The site on this target, a glyoxalase/bleomycin resistance protein/dioxygenase superfamily protein from Ktedonobacterales, posed a mixed chemical problem. Its helices and loops set charged and small polar side chains beside aromatic and aliphatic ones, so a binder had to cover greasy surface without stranding polar groups away from water.

Target sequence: MFQIEALDHIGLIVQNVQYSVEWYSSVLGMHPCQACSLSGEKQQSIRVTSGSASIVLFPPSARNKVMPFYGHIAMRLLRTDFERAKEHLQSKRVPFNIVSYPSYDSIYLKDPDGYQIELSTAK

Starting nanobody: QVQLVESGGGLVQPGGSLRLSCVDSRSISDVIVMNWYRQAPGKERELVAALFSRFPTEYADSVKGRFTISRDNAKNTVYLQMRDLKPEDTAVYYCNLFRASEGPSGPWGQGTQVTVSS

A model of the two together, with the target as the first chain:
């Protein structure tokens, strides 16, 4: 039997990779991964990271379309970063909702293509 | 092979100013994210400033109002203007340029040392 060590990344098909890279960097502080690939060849997808959280952004193709799903991508914040995230999103006029659960508080927002993102912090 | 050269660091008194430069051997006109990071001894590398094509510039809270990132495409140079320097700004400063057509850049450059001492 084997064990999965961690979720490595989520891959998303996005309408404009350049725009989405800038959006994730500016809005969520997820920056292009330094030294993630040393291929030296033209690359169709871009990885953005914050700590161990990674999203890989792919352009659409004839076979792969932008298709937001009903689920969401959840990423964890420390409590202090949760409060900073609320201020940051407000200052950027990014729409979001806050929901309080028994064990977590969460911020929900959508990326430029309609993918739902949850930023959560434990109570 | 992309080569970034950071420069402009040095020893400065608290309250002083420095302008760091990041020069790329290739054109920067197609760069969409330009970052400055810093790393103090015994600490992790942290983002200082990020310059975008389509979004407002972002700064670390500790440097807002004191540091300004900018670019000069004609000189293939990204700048970090640092004012009102404090001892806690002491670090090696690194730049990183991201081009969507080629993905993330290669390894870090050597950086430039900034030392703020009373």
């Amino acid at each position: 039997m084997f064990q999965i060590e961690a979720l490595d990344h989520i891959g998303l098909i996005v309408q404009n990779v350049q725009y989405s890279v800038e959006w994730y960097s500016s809005v969520l502080g997820m920056h292009p991964c330094q030294a993630c690939s040393l291929s030296g060849e033209k690359q169709q997808s871009i990885r953005v990271t914050s700590g161990s959280a990674s999203i890989v952004l792919f352009p659409p193709s004839a076979r792969n379309k932008v298709m937001p799903f009903y689920g969401h991508i959840a990423m964890r914040l420390l409590r202090t970063d949760f409060e900073r995230a609320k201020e940051h999103l407000q200052s950027k006029r990014v729409p979001f909702n806050i929901v309080s659960y028994p064990s977590y508080d969460s911020i929900y927002l959508k990326d430029p293509d309609g993918y739902q993102i949850e930023l959560s912090t434990a109570k | 092979q992309v080569q970034l050269v950071e420069s402009g660091g040095g020893l400065v008194q608290p309250g002083g100013s420095l302008r760091l430069s990041c020069v790329d051997s290739r054109s920067i006109s197609d760069v969409i994210v330009m970052n400055w990071y810093r790393q103090a001894p015994g600490k992790e590398r942290e983002l200082v400033a990020a310059l975008f094509s389509r979004f407002p510039t972002e700064y670390a809270d500790s440097v807002k109002g004191r540091f300004t990132i900018s670019r000069d495409n004609a000189k293939n140079t990204v700048y970090l203007q640092m004012r009102d320097l404090k001892p806690e700004d002491t670090a090696v400063y690194y730049c990183n340029l991201f081009r969507a057509s080629e993905g993330p850049s290669g390894p870090w450059g050597q950086g430039t040392q900034v030392t703020v001492s009373s």

The structures and binding outcomes here were all computed, with no affinity measurements behind them. Residues are numbered sequentially along each chain, rather than by an antibody scheme.

## Design 1: P104Y

The binder was changed by P104Y in CDR3, where proline had only grazed the target's Cys33 and Ser37. What followed was an enhancement of predicted binding, making this the current lead.

Tyr104 lay against target Pro32, Cys33 and Gln34 and hydrogen-bonded to the Pro32 backbone. The larger side chain probably bridged a gap that proline had left open.

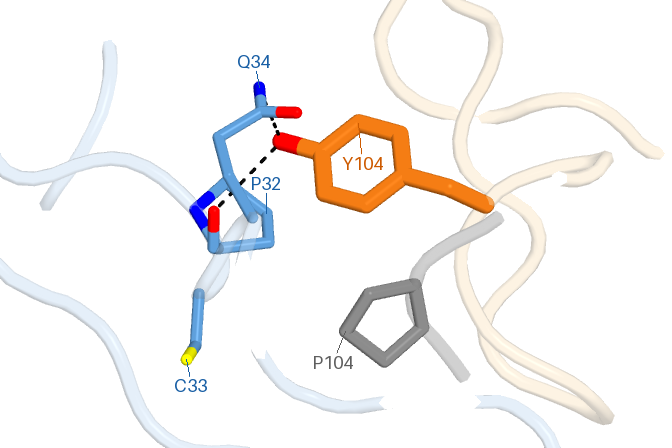
P104Y, with the old side chain in gray, the new one in orange, and target Pro32, Cys33 and Gln34 in blue. Here and below, any dashes link polar atoms that lie close in one sampled model; the text goes by what most predictions agree on, which may be fewer bonds.

## Design 2: F52Y, S53R, E58N

Three edits fell in CDR2. Phe52 had rested on target Glu22, Ser25 and Ser26, Ser53 had hydrogen-bonded to Glu22, and Glu58 had touched Ser26 and formed a salt bridge with target Lys92. The prediction classed this mutant as strongly affinity-enhancing, and all three edits were carried forward.

Tyr52 kept the ring's contacts and added hydrogen bonds to Ser25. Arg53 paired with Glu22 and hydrogen-bonded to target Gln18, while Asn58 bonded to Lys92 and the backbone of Ser25 and Ser26. This richer polar network plausibly explained the gain, though no single edit could be credited.

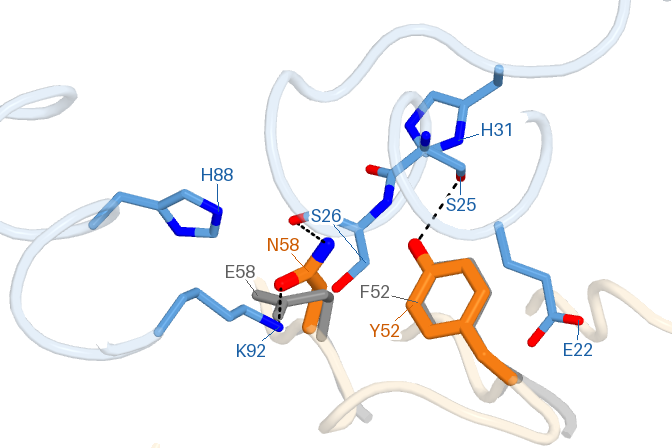
F52Y and E58N beside target Glu22, Ser25, Ser26 and Lys92.

## Design 3: V33I, T57S

Val33 in CDR1 had brushed target Val21, Ser25 and Pro32, and Thr57 in CDR2 had made a backbone hydrogen bond to target Lys92. Together, V33I and T57S were expected to improve binding, and this design became the current lead.

Ile33 settled against Pro32, whereas Ser57 hardly reached Lys92 and the binder's Arg53 lost its salt bridge. Better nonpolar packing may have outweighed those losses, but neither edit was tried alone.

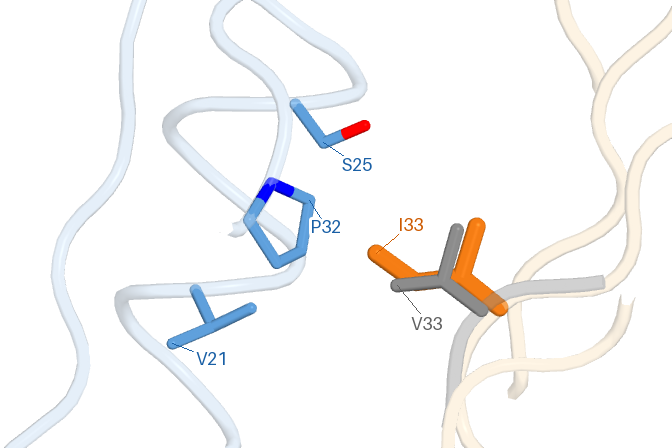
V33I with target Val21, Ser25 and Pro32.

## Design 4: F55T, N58R

F55T removed a CDR2 ring lying across target Tyr19, Glu22, Trp23 and Ser26, while N58R replaced the amide bonded to target Ser26 and Lys92. The predicted result was severe impairment, so the current lead stood.

No reliable bound arrangement emerged. Threonine probably covered too little of the helix, and arginine may have been repelled by Lys92.

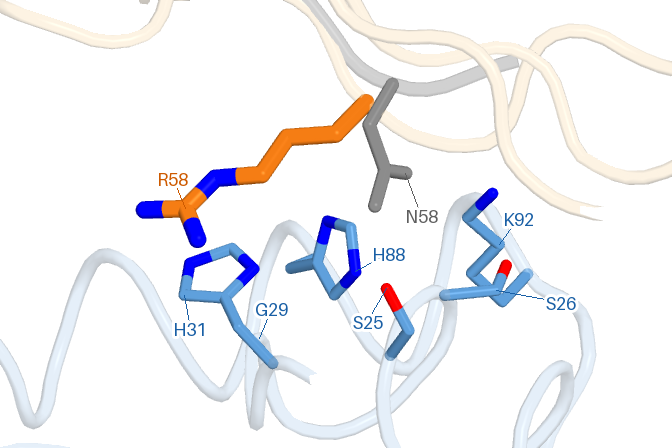
N58R near target Ser25, Ser26, His88 and Lys92.

## Design 5: N58Y

N58Y alone replaced the same CDR2 asparagine, the partner of target Ser26 and Lys92. The mutant was computed to be affinity-reducing and was dropped.

Tyr58 found no lasting contact with the target. A compact amide apparently suited this hydrogen-bonding spot better than a bulky ring.

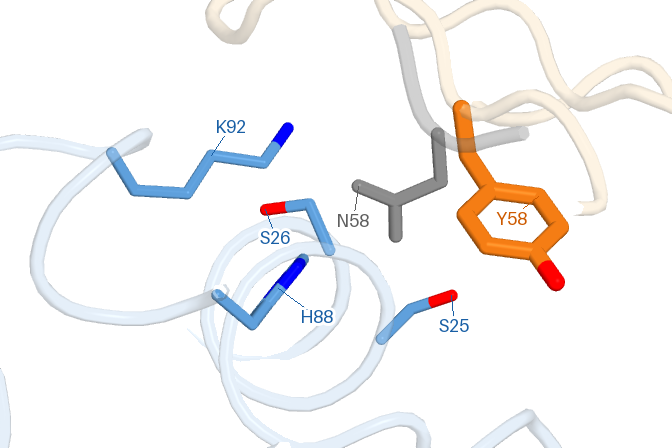
N58Y alongside target Ser25, Ser26, His88 and Lys92.

## Design 6: R54F, F55I, S101N

In CDR2, Arg54 had leaned on target Tyr19 and formed a salt bridge with Glu22, next to Phe55 and its broad helix contact. Ser101 in CDR3 had no steady partner. The three edits were expected to weaken binding greatly and were discarded.

Phe54 kept the packing but not the salt bridge, Ile55 missed target Trp23, and Asn101 only skimmed target Gln34 and Gln44. The lost ring at binder position 55 was a plausible cause, though the edits could not be separated.

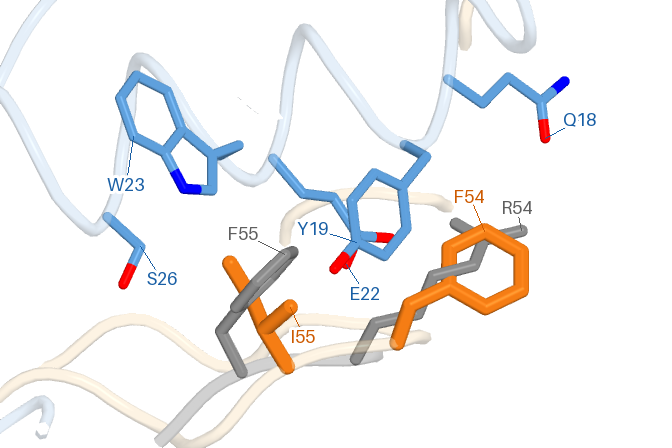
R54F and F55I against target Tyr19, Glu22, Trp23 and Ser26.

## Design 7: Y52T

Y52T shortened the CDR2 residue that covered target Glu22, Ser25 and Ser26 and hydrogen-bonded to Ser25. Modelled binding was impaired, and tyrosine stayed.

Thr52 touched only Glu22. Threonine also carries a hydroxyl, but it presumably lacked the reach to deliver it to Ser25.

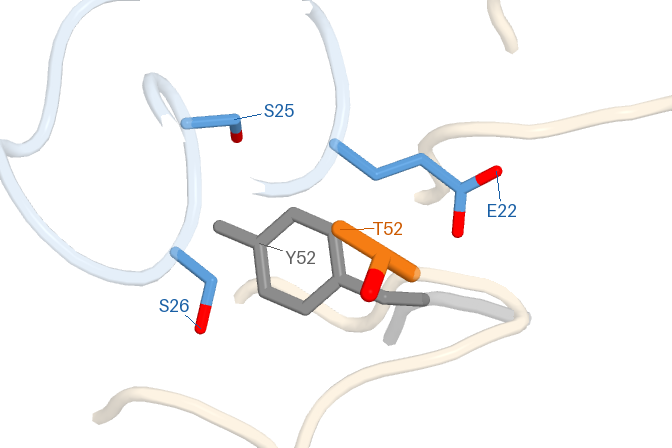
Y52T with target Glu22, Ser25 and Ser26.

## Design 8: Y52G, P56F, G106F

These edits replaced Tyr52 on the target helix, its CDR2 neighbor Pro56, whose backbone bonded to target Lys92, and Gly106 in CDR3, which by then had no steady contact. The computed verdict was strongly affinity-reducing, and none was kept.

The complex could not be modelled with confidence. Stripping away the Tyr52 side chain was a likely cost, and either new phenylalanine could have added crowding.

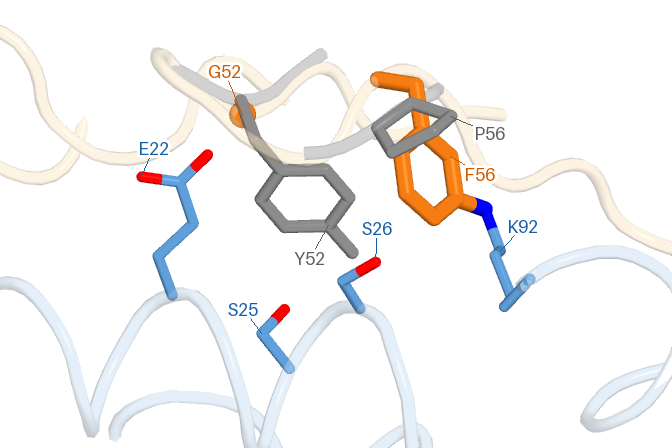
Y52G and P56F near target Glu22, Ser25, Ser26 and Lys92.

## Design 9: I33P, S101D

Ile33 in CDR1 had pressed on target Pro32, while Ser101 in CDR3 made no stable contact. I33P with S101D was expected to weaken binding sharply, leaving the current lead in place.

There was no trustworthy pose to explain why. Proline restricts the backbone and lacks an amide hydrogen, so it may have distorted CDR1.

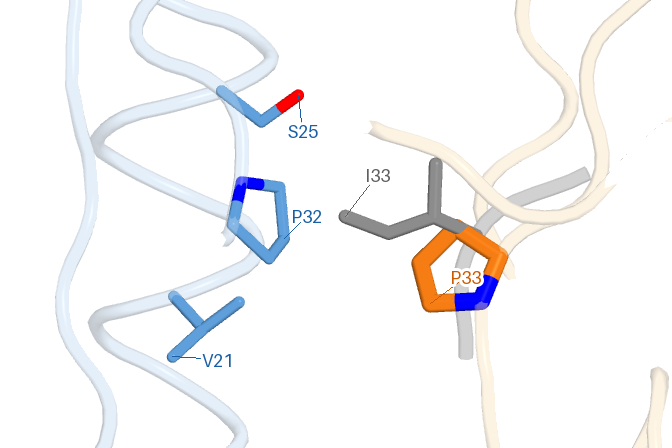
I33P beside target Val21, Ser25 and Pro32.

## Design 10: Y52R

The binder was changed by Y52R, which put a flexible, charged chain where the CDR2 ring had met target Glu22, Ser25 and Ser26. A large predicted impairment followed, and the edit was rejected.

No convincing placement was found, despite the nearby opposite charge of Glu22. Taken with Y52T, this suggested that the position needed a flat ring more than polarity or length alone.

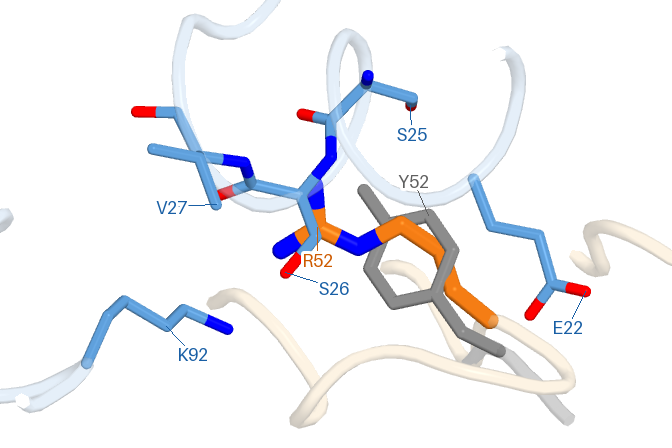
Y52R among target Glu22, Ser25, Ser26 and Lys92.

## Design 11: I32M, F98L, S101N

Ile32 in CDR1 had contacted target Gln18, Val21 and Glu22. In CDR3, Phe98 had spanned target Pro32 and Ile46, and Ser101 was unengaged. The triple mutant was classed as affinity-reducing in the prediction and set aside.

Met32 retained only Gln18, Leu98 retained only Pro32, and Asn101 scarcely met target Gln44. Thinner hydrophobic coverage at either of the first two positions could have accounted for the decline.

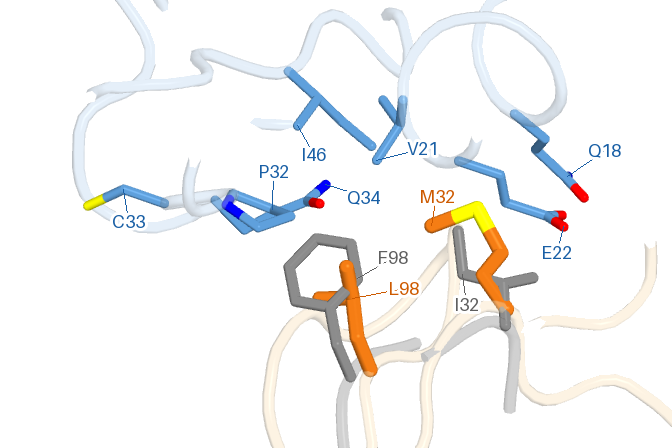
I32M and F98L with target Gln18, Val21, Glu22, Pro32 and Ile46.

## Design 12: F98M

F98M changed only the CDR3 ring resting on target Pro32 and Ile46. It was expected to weaken binding, so phenylalanine remained.

Met98 reached both residues, although the binder's Tyr104 lost its hydrogen bond to the Pro32 backbone. A rigid ring may have filled the space and supported the loop better than a flexible chain.

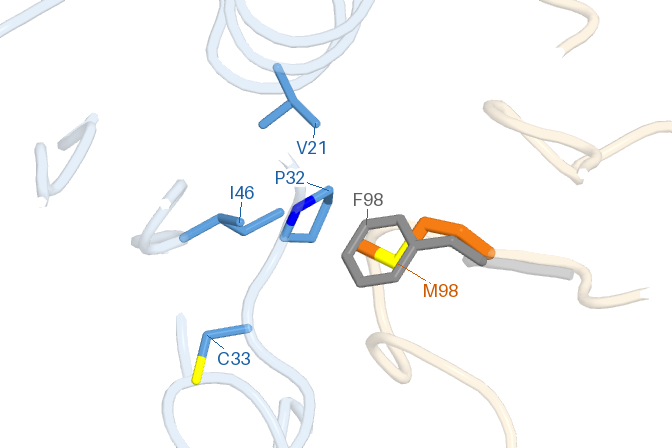
F98M facing target Val21, Pro32, Cys33 and Ile46.

## Design 13: F55I, N58Y

F55I and N58Y altered the CDR2 ring on target Tyr19, Glu22, Trp23 and Ser26 and the amide linking target Ser26 and Lys92. The consequence for predicted binding was heavy impairment, and neither edit was retained.

No dependable complex emerged. Since N58Y alone had cost less, losing Phe55 probably added to the damage.

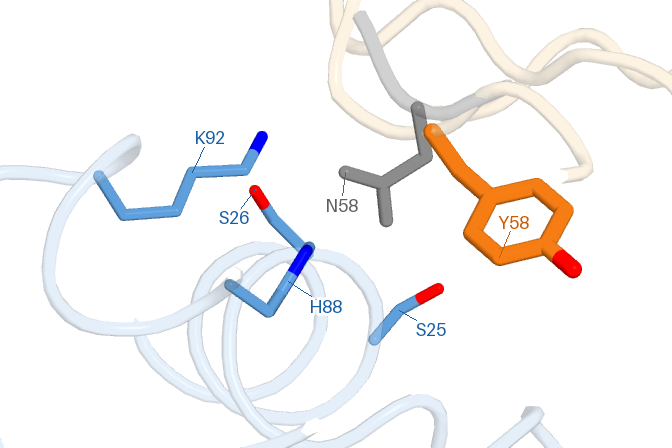
N58Y near target Ser25, Ser26, His88 and Lys92.

## Design 14: R54Q

R54Q removed the charge from the CDR2 arginine that lay on target Tyr19 and paired with Glu22. The mutant was predicted to be roughly affinity-neutral, and the current lead was unchanged.

Gln54 preserved the packing and the backbone hydrogen bond to Glu22, while the binder's Arg53 took over the salt bridge. The charge at position 54 therefore seemed dispensable, at least with another arginine next door.

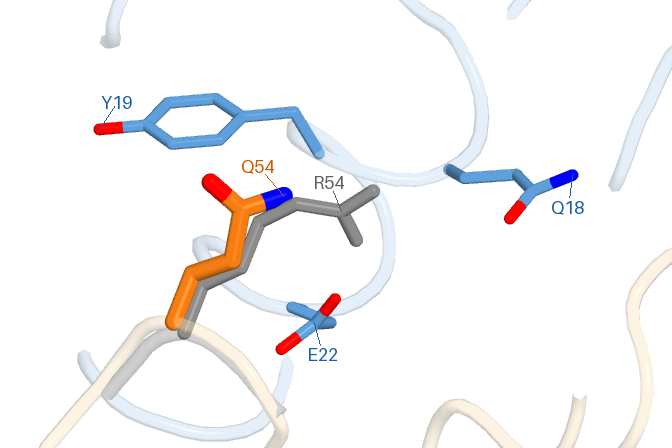
R54Q beside target Gln18, Tyr19 and Glu22.

## Design 15: P56G, E102D

Pro56 in CDR2 had bonded through its backbone to target Lys92, and Glu102 in CDR3 had just grazed target Leu38. P56G with E102D was expected to leave binding about as it was, and the pair was not adopted.

Gly56 made little contact and Asp102 none that lasted, but the backbones of binder Phe55 and Ser57 picked up Lys92, which probably compensated.

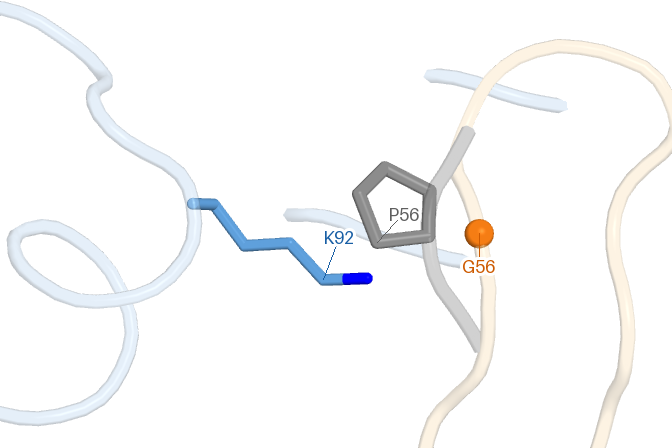
P56G next to target Lys92.

## Design 16: P56I

P56I put a branched side chain at the same CDR2 position, in place of the proline bonded to target Lys92. Computed binding was greatly impaired, and proline stayed.

The binder shifted on the target, with Ile56 meeting target Asn16 instead. Glycine had been tolerated here, whereas the design containing phenylalanine had not, so bulk may have disturbed this turn.

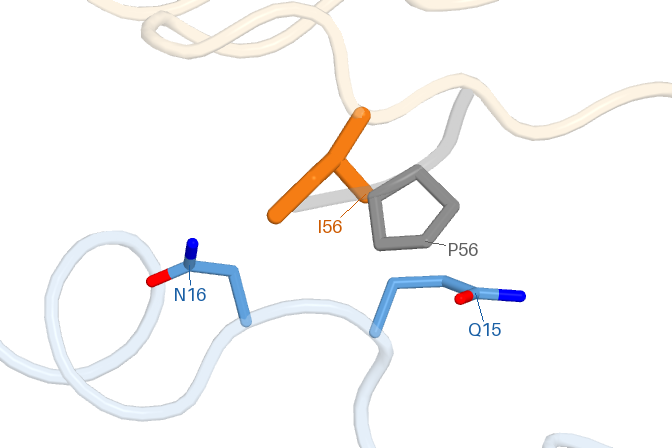
P56I with target Gln15 and Asn16.

## What the target wanted

Design 3 was the best overall, with a confidently modelled interface and far better predicted binding than the start. It carried V33I, F52Y, S53R, T57S, E58N and P104Y.

Final sequence: QVQLVESGGGLVQPGGSLRLSCVDSRSISDVIIMNWYRQAPGKERELVAALYRRFPSNYADSVKGRFTISRDNAKNTVYLQMRDLKPEDTAVYYCNLFRASEGYSGPWGQGTQVTVSS

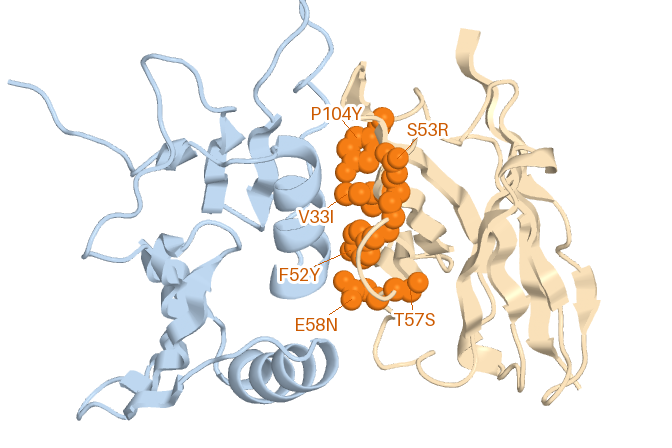
The final complex, with the target in pale blue, the binder in pale orange, and side chains that differ from the start as orange spheres.

The predictions favored a CDR2 that laid aromatic rings along the target helix from Tyr19 to Ser26: tyrosine at binder position 52, hydrogen-bonded to Ser25, and phenylalanine at 55, reaching Trp23. They also favored a compact amide at 58 to link target Ser26 and Lys92. Binder positions 53 and 54 held Glu22 through backbone hydrogen bonds, and an arginine at either could supply the salt bridge.

Around target Val21, Pro32 and Ile46, the preference was for close hydrophobic cover from binder Ile32, Ile33 and Phe98, with Tyr104 adding a hydrogen bond to the target backbone. The predictions argued against giving up the rings at binder positions 52, 55 or 98, adding bulk at 56 or 58, or placing proline at 33, although the evidence for 33 and 55 came only from combined edits.